# A nanobody against an ArsR/SmtB family transcription factor

One arginine on a target helix takes hydrogen bonds from the backbone of three consecutive binder residues. It belongs to an ArsR/SmtB family transcription factor from Bacillus cereus, and the binder is a nanobody. Every structure and outcome here is a computed view of the interface, with nothing measured at the bench.

Target sequence: MSNWYILGLLGNSTRLSIVCKLITYGSLSVSDLSKQTRITEDLIVQHLRKLAFGNIVISERIGKRLHFKIKDNKSIEIIKVLGLLN

Starting nanobody: QVQLQESGGGLVQAGGSLKLSCTASGLDFDDYAMGWFRQIARKKREFVASISSTGSTTNYLDSVKGRFIISRDDAKNTLYLQMNSLKPEDTAVYYCAALEYGLGGISGLVEKYWGQGTQVTVSS

A model of the two together, with the target as the first chain:
């Protein structure tokens, strides 16, 4: 996935919020992301699909729960450099 | 072991009401959207109602909209279906389902766990 495409994915406020929460907490379910971002589960899923297609996030199963975490270290470094973690 | 156990079914006259309950164990209830489905004899299981994991979004089969109310109590790990103004065509086995959020499917929801079902019979 090109660096242009990664930057485009991170340039959306909803996707940025999701990515920041995943960096902060390590991994989260859709329900946890919805609670942490105050974004509906349906929209969380829509944006996670885009992030997963861009290889920014990956799913993992922790016990009986499906969680999502950051796969792409470049996205983590971009977020840190821009000072977007609170 | 994940278990979903429905209760509250029975026989009721047309125009009457029933409230179904579904108690969940062995899962983290607040991570799941929940749904009610029904199966009329020799027909496919059909969607009745769903409620999101946070409770913020509900959806209903058009024919039950305004008559049925889905709700959840996460403290009790219990899903409810208040069924009002019941009609003979509502006669079915009603199933509780836990719906997992993922990246597949139309809404990202997949029926992952099913209950055993409870019979609702509406007499004319």
């Amino acid at each position: 996935m090109s660096n242009w495409y990664i930057l485009g994915l991170l340039g959306n406020s909803t996707r940025l919020s999701i990515v920041c929460k995943l960096i902060t907490y390590g991994s989260l379910s859709v329900s946890d992301l919805s609670k942490q971002t105050r974004i509906t589960e349906d929209l969380i899923v829509q944006h996670l699909r885009k992030l997963a297609f861009g290889n920014i996030v990956i799913s993992e199963r922790i016990g009986k729960r499906l969680h999502f975490k950051i796969k792409d270290n470049k996205s983590i470094e971009i977020i840190k450099v821009l000072g977007l973690l609170n | 072991q994940v278990q979903l156990q429905e209760s509250g079914g029975g026989l009721v006259q047309a125009g009457g009401s029933l409230k179904l309950s579904c108690t969940a164990s062995g899962l983290d209830f607040d991570d799941y959207a929940m749904g009610w489905f029904r199966q009329i004899a020799r027909k496919k299981r059909e969607f009745v109602a769903s409620i999101s994991s946070t409770g913020s979004t509900t959806n209903y089969l058009d024919s039950v909209k305004g008559r049925f109310i889905i709700s959840r109590d996460d403290a009790k790990n219990t899903l409810y279906l208040q069924m009002n103004s019941l009609k003979p065509e509502d006669t079915a086995v009603y199933y509780c389902a836990a719906l997992e959020y993922g990246l597949g499917g139309i809404s990202g929801l997949v029926e992952k766990y099913w209950g055993q079902g409870t019979q609702v019979t509406v007499s004319s």

Numbering runs sequentially along each chain rather than by an antibody scheme. All substitutions are in the binder. Each variant is built on and compared with the reference, the best design so far.

## CDR3 at the helix surface

G105K puts a lysine in place of a glycine whose backbone hydrogen-bonds to that arginine, target R49. The substitution is predicted to render the binder far less sticky toward the target. No reliable pose emerges. A long, positive side chain probably crowds the loop and repels R49.

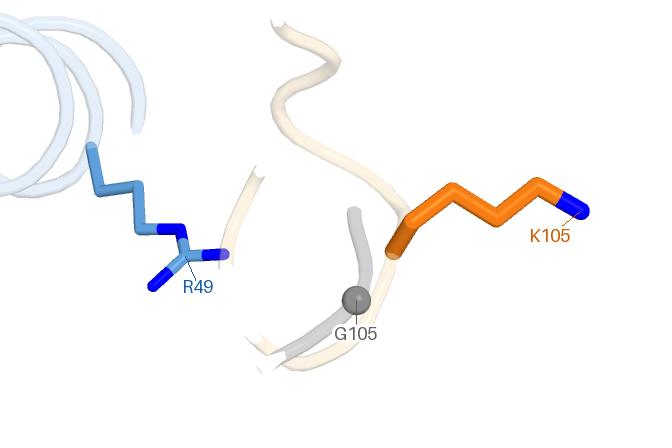
G105K beside target R49, with the old side chain gray, the new one orange and the target blue. In every panel, a dashed line is a polar contact in that particular model; the discussion ignores those that don't recur across predictions.

L103M changes the leucine that rests against target L48, R49 and F68 and bonds to R49 through its backbone. It yields a binder expected to grip much less firmly than the reference. Its placement is uncertain. Methionine is also hydrophobic, but may lack the branched shape this patch suits.

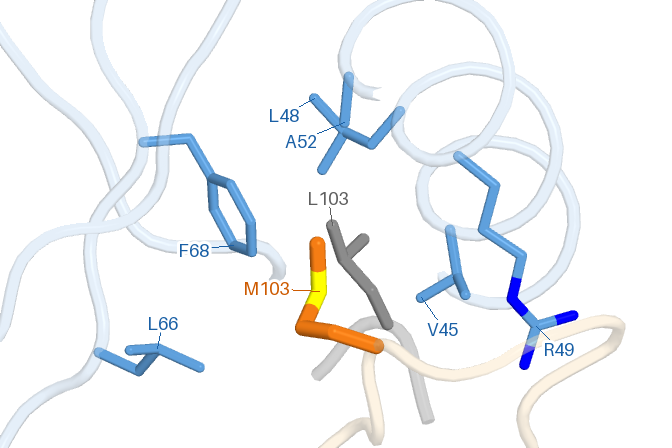
L103M laid onto the earlier pose, near target L48, R49 and F68.

L103F sets an aromatic ring at the same spot, where leucine meets target L48, R49 and F68. By the model's reckoning, this is a far weaker binder. No dependable contacts can be read, but the ring may be too broad for the space.

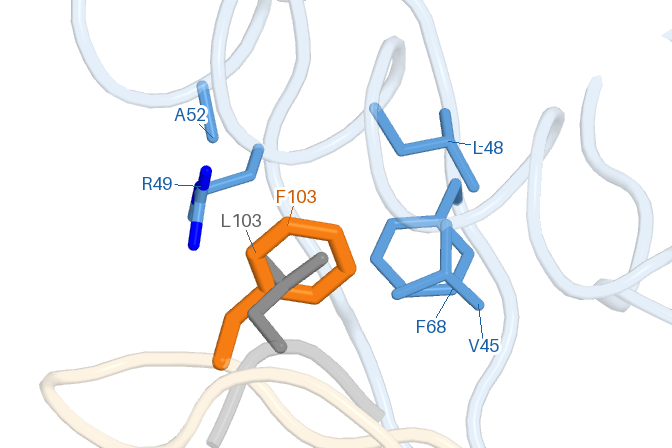
L103F among target V45, L48, R49 and F68.

## The helix-facing side of CDR2 and CDR3

T54V replaces a CDR2 threonine that lies against target K35 and E41 and hydrogen-bonds to E41 through both side chain and backbone. The variant is predicted to be less able to bind. Its pose is unresolved. Valine keeps the shape but lacks the hydroxyl, suggesting that E41 needs a hydrogen-bond donor here.

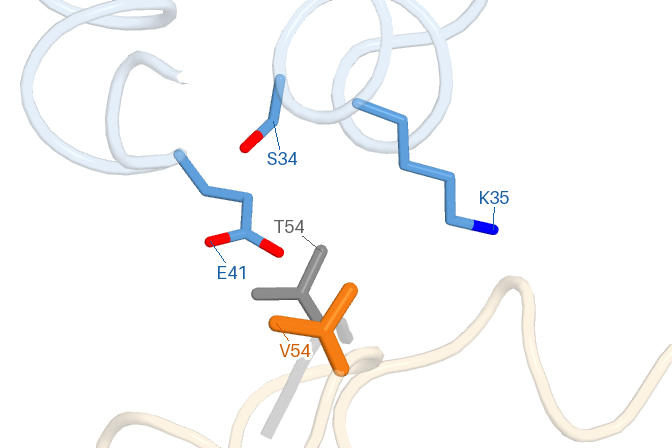
T54V beside target S34, K35 and E41.

L103Y again replaces the CDR3 leucine nestled against target L48, R49 and F68. In the prediction, this looks like a long step backward, and the binder finds no settled position. As with phenylalanine, the ring probably fits poorly, and its hydroxyl may be awkward to bury.

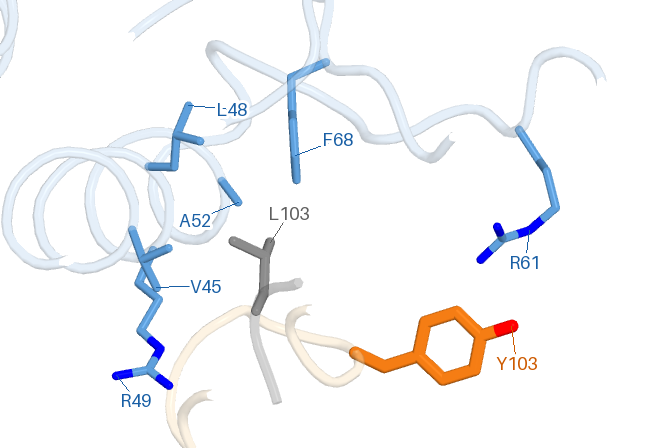
L103Y laid onto the earlier pose, near target L48, R49, R61 and F68.

S52Y/T54Q enlarges two CDR2 residues: S52, which only grazes target E41, and T54, which hydrogen-bonds to it. Together they make the binder far less sticky in the model. There is no trustworthy pose. The close approach to E41 may be disturbed, though neither substitution can be singled out.

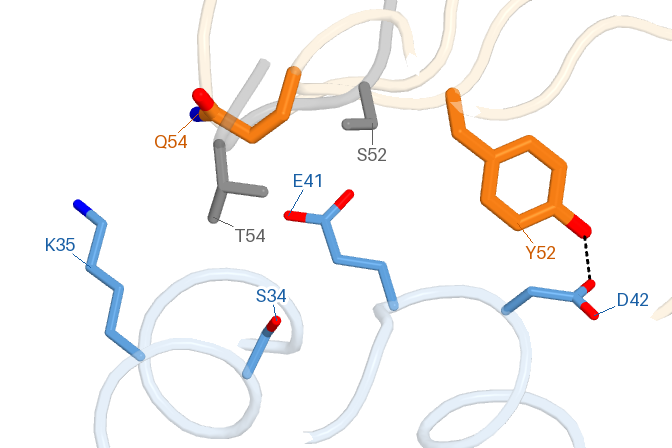
S52Y/T54Q near target S34, K35, E41 and D42.

## The loops across the strand and helix faces

D31Q neutralizes a CDR1 aspartate that hydrogen-bonds to target S29 and lies along target R65 in a salt bridge, but also sits near the like charge of target D32. The resulting binder is predicted to grip more firmly and becomes the reference. Q31 hydrogen-bonds to S29 and D32, adds a backbone bond to target S31 and still leans on R65. Turning repulsion into a hydrogen bond seems to outweigh losing the salt bridge, along with the bonds from binder D30 to target S31 and binder Y32 to target K64.

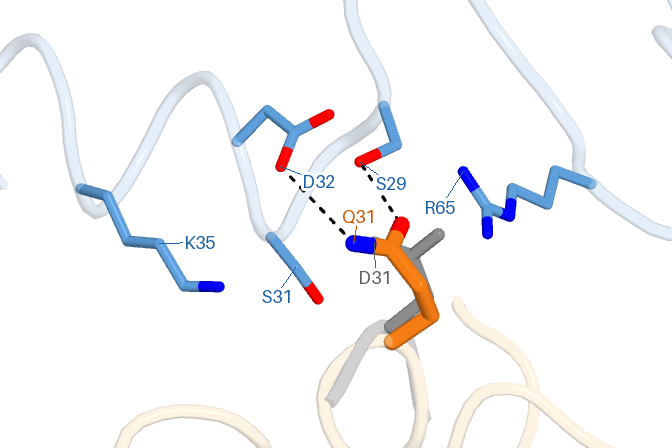
D31Q among target S29, S31, D32 and R65.

G102S adds a small side chain to a CDR3 glycine that just brushes target V45 and L66. The model reckons this a stronger binder, so it is carried forward. S102 makes only glancing contact with V45, R49 and L66, but its binder neighbours Y101 and L103 now both press against V45. Serine may help indirectly, by steadying the loop.

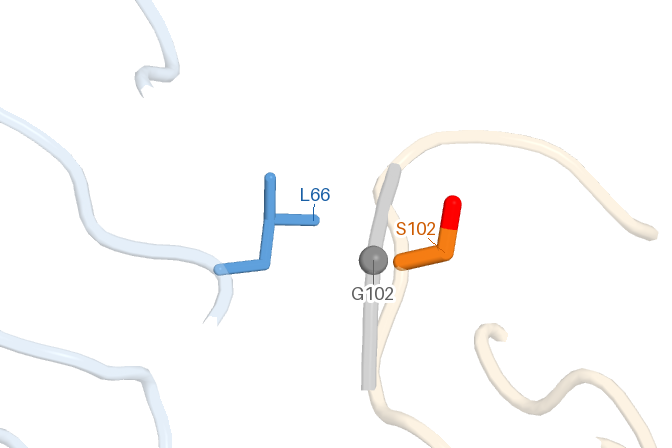
G102S beside target L66.

L103F returns on this new background, where the leucine touches target V45 as well as L48, R49 and F68. It is expected to leave the binder much less able to bind. Again no credible pose appears, so the adjusted loop apparently makes no room for a ring.

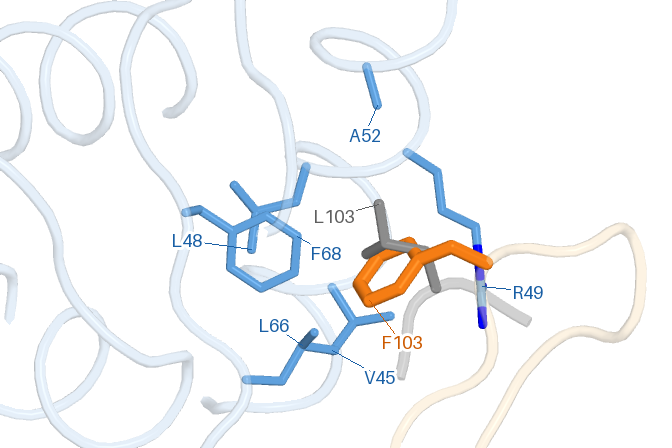
L103F among target V45, L48, R49, L66 and F68.

D30W trades the CDR1 aspartate that pairs with target K35 for tryptophan. The modelled result looks like a major setback, with the docking left uncertain. Losing the charge pair is a likely cause, and the added bulk may contribute.

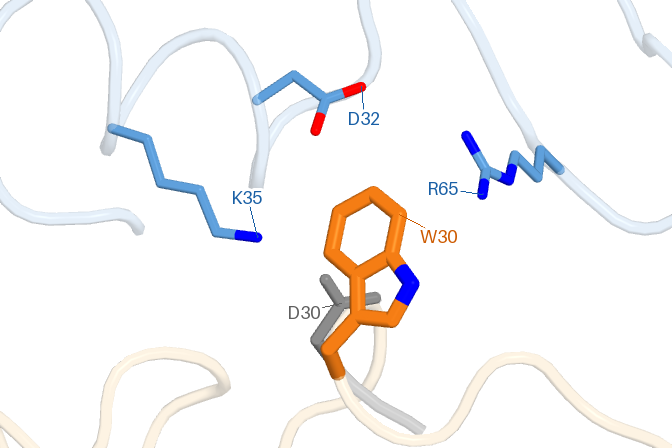
D30W laid onto the earlier pose, near target D32, K35 and R65.

Q31Y/T54S changes the glutamine bonded to target S29, S31 and D32 and the threonine bonded to target E41. The pair is predicted to render the binder far stickier, and this variant becomes the reference. Y31 lies against target S29 and R65 and hydrogen-bonds to the backbone of target L66. S54 keeps both bonds to E41 while giving up threonine's packing, and binder G26 loses a backbone bond to target K64. The ring's broad contact is a plausible source of the gain, but the two substitutions are not tested apart.

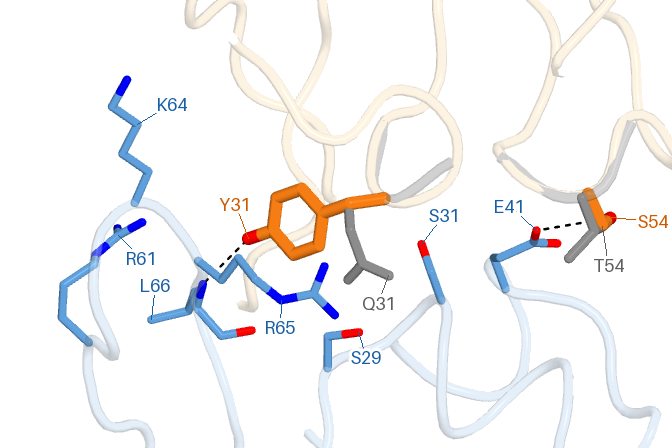
Q31Y/T54S with target S29, E41, R65 and L66.

## Charged and polar contacts around the site

D28N/E100K removes two binder acids, D28 paired with target R65 and E100 paired with target R61. The computed grip is much less firm than the reference's, and no pose is convincing. Both salt bridges are forfeited and lysine may repel R61, but the share of each substitution is unknown.

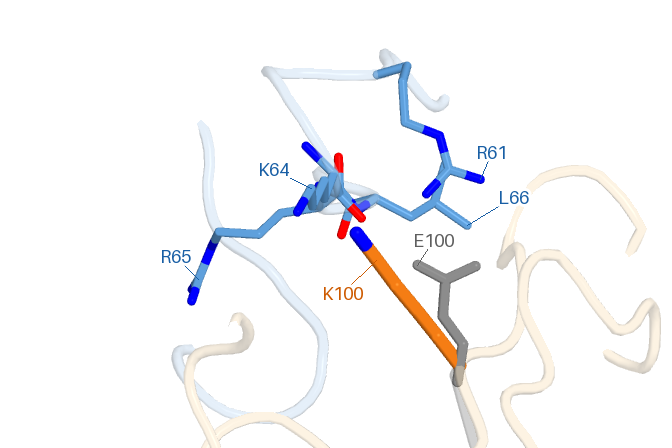
E100K laid onto the earlier pose, near target R61, K64 and R65.

S53K replaces a serine whose backbone and side chain both hydrogen-bond to target E41. By the model's reckoning, it is a far weaker binder, with no clear placement. Although lysine complements the charge of E41, it is probably too long to reproduce these close bonds.

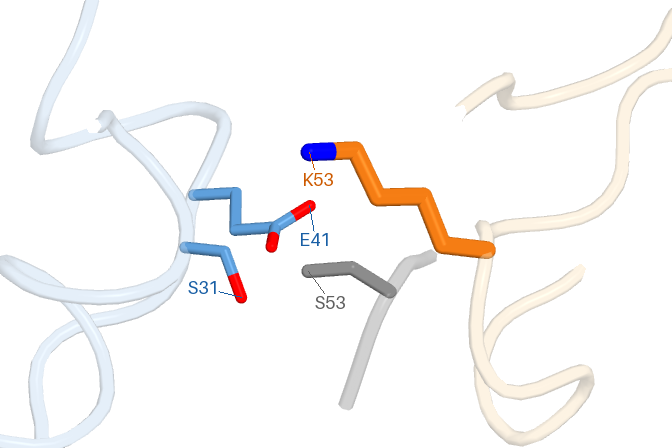
S53K beside target S31 and E41.

S52R puts arginine at the neighbouring position, where serine scarcely reaches target E41. The variant is predicted to be about as able to bind as the reference, which stays in place. R52 forms a salt bridge with target D42 and binder S56 gains a hydrogen bond to E41, while binder S53 loses its backbone bond to E41. These changes may roughly cancel.

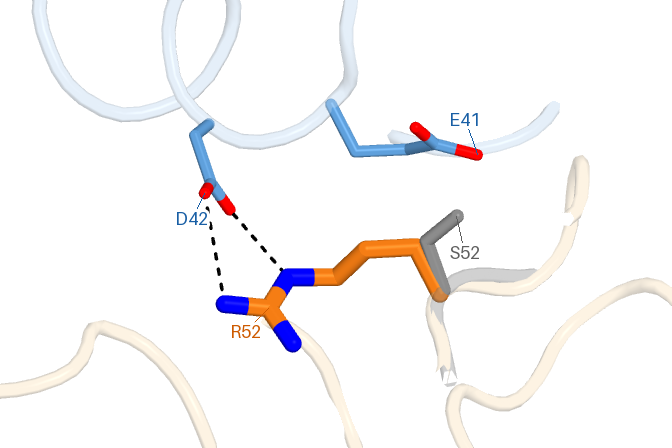
S52R beside target E41 and D42.

E100S shortens and neutralizes the glutamate paired with target R61. As modelled, this looks like a large step backward, and the pose is undetermined. With binder D28 intact and no positive charge added, the result suggests that the R61 salt bridge matters in itself.

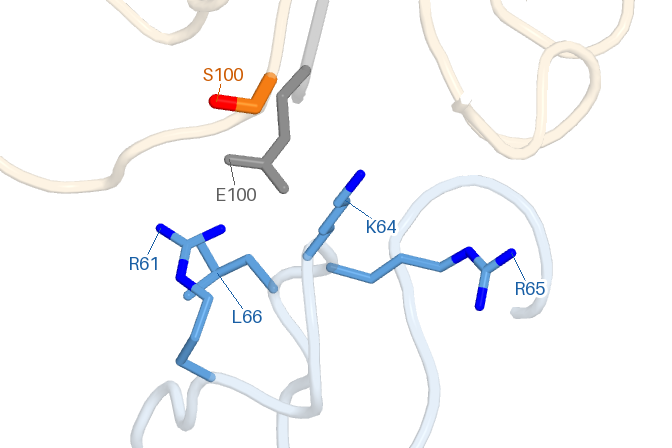
E100S near target R61, K64, R65 and L66.

Y31D restores the starting aspartate in place of the tyrosine that contacts target S29, R65 and the L66 backbone. It is expected to render the binder far less sticky. D31 regains its hydrogen bond to S29 and salt bridge with R65, but again sits near target D32, and binder S53 loses its backbone bond to target E41. With S54 retained, this isolates position 31: tyrosine's packing and lack of charge appear to serve better than the salt bridge.

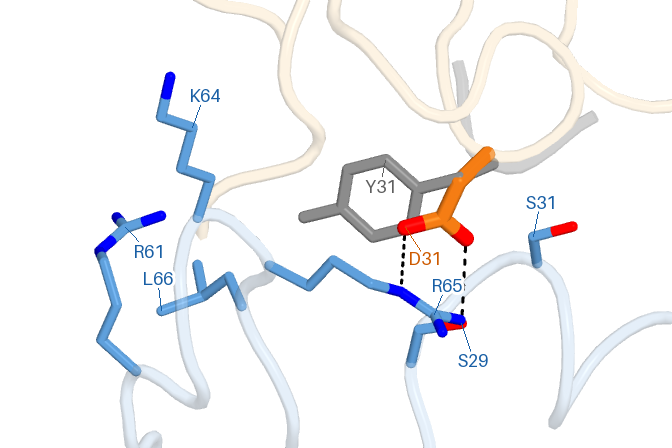
Y31D among target S29, S31, R65 and L66.

D30K reverses the charge of the residue paired with target K35. It yields a binder predicted to grip far less firmly. K30 holds no lasting target contact. Binder V2 and Y32 pick up contacts with target K64, while binder S53 loses its backbone bond to target E41. Taken with D30W, this points to a need for an acid opposite K35.

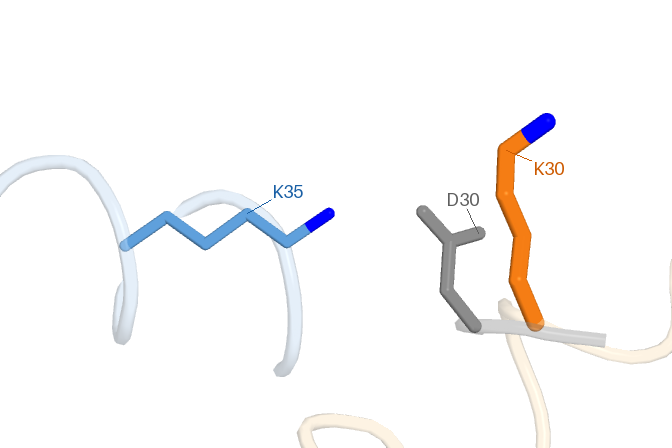
D30K near target K35.

## The whole interface

The best design overall is the Q31Y/T54S variant, which differs from the start by D31Y/T54S/G102S. It is predicted to bind far better than the starting nanobody, and its interface is modelled with confidence.

Final nanobody: QVQLQESGGGLVQAGGSLKLSCTASGLDFDYYAMGWFRQIARKKREFVASISSSGSTTNYLDSVKGRFIISRDDAKNTLYLQMNSLKPEDTAVYYCAALEYSLGGISGLVEKYWGQGTQVTVSS

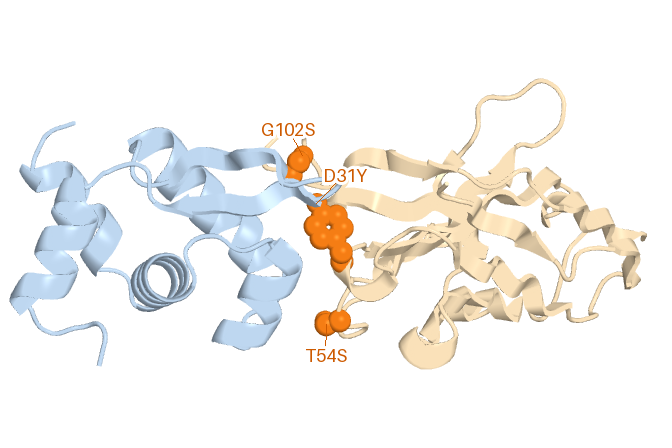
The final complex, with the target pale blue, the binder pale orange and the side chains that differ from the start as orange spheres.

The predictions favor leucine at binder position 103, against target V45, L48, R49 and F68, over methionine or an aromatic ring. Around it, they favor serine at 102, with Y101 resting on target V30, E41 and V45, and glycine over lysine at 105, where the backbone meets R49.

In CDR1, they favor tyrosine at 31, lying along target R65 and reaching the L66 backbone, rather than an acid near target D32. Acids are preferred at binder 30 and 100, opposite target K35 and R61. Binder D28 pairs with R65, though it is never tested alone.

In CDR2, small hydroxyl side chains at 53 and 54 suit target E41, while 52 accepts arginine without a clear gain. The changes to avoid, by these predictions, are removing those hydroxyls, neutralizing or reversing the acids at 30 and 100, and adding lysine at 53 or 105.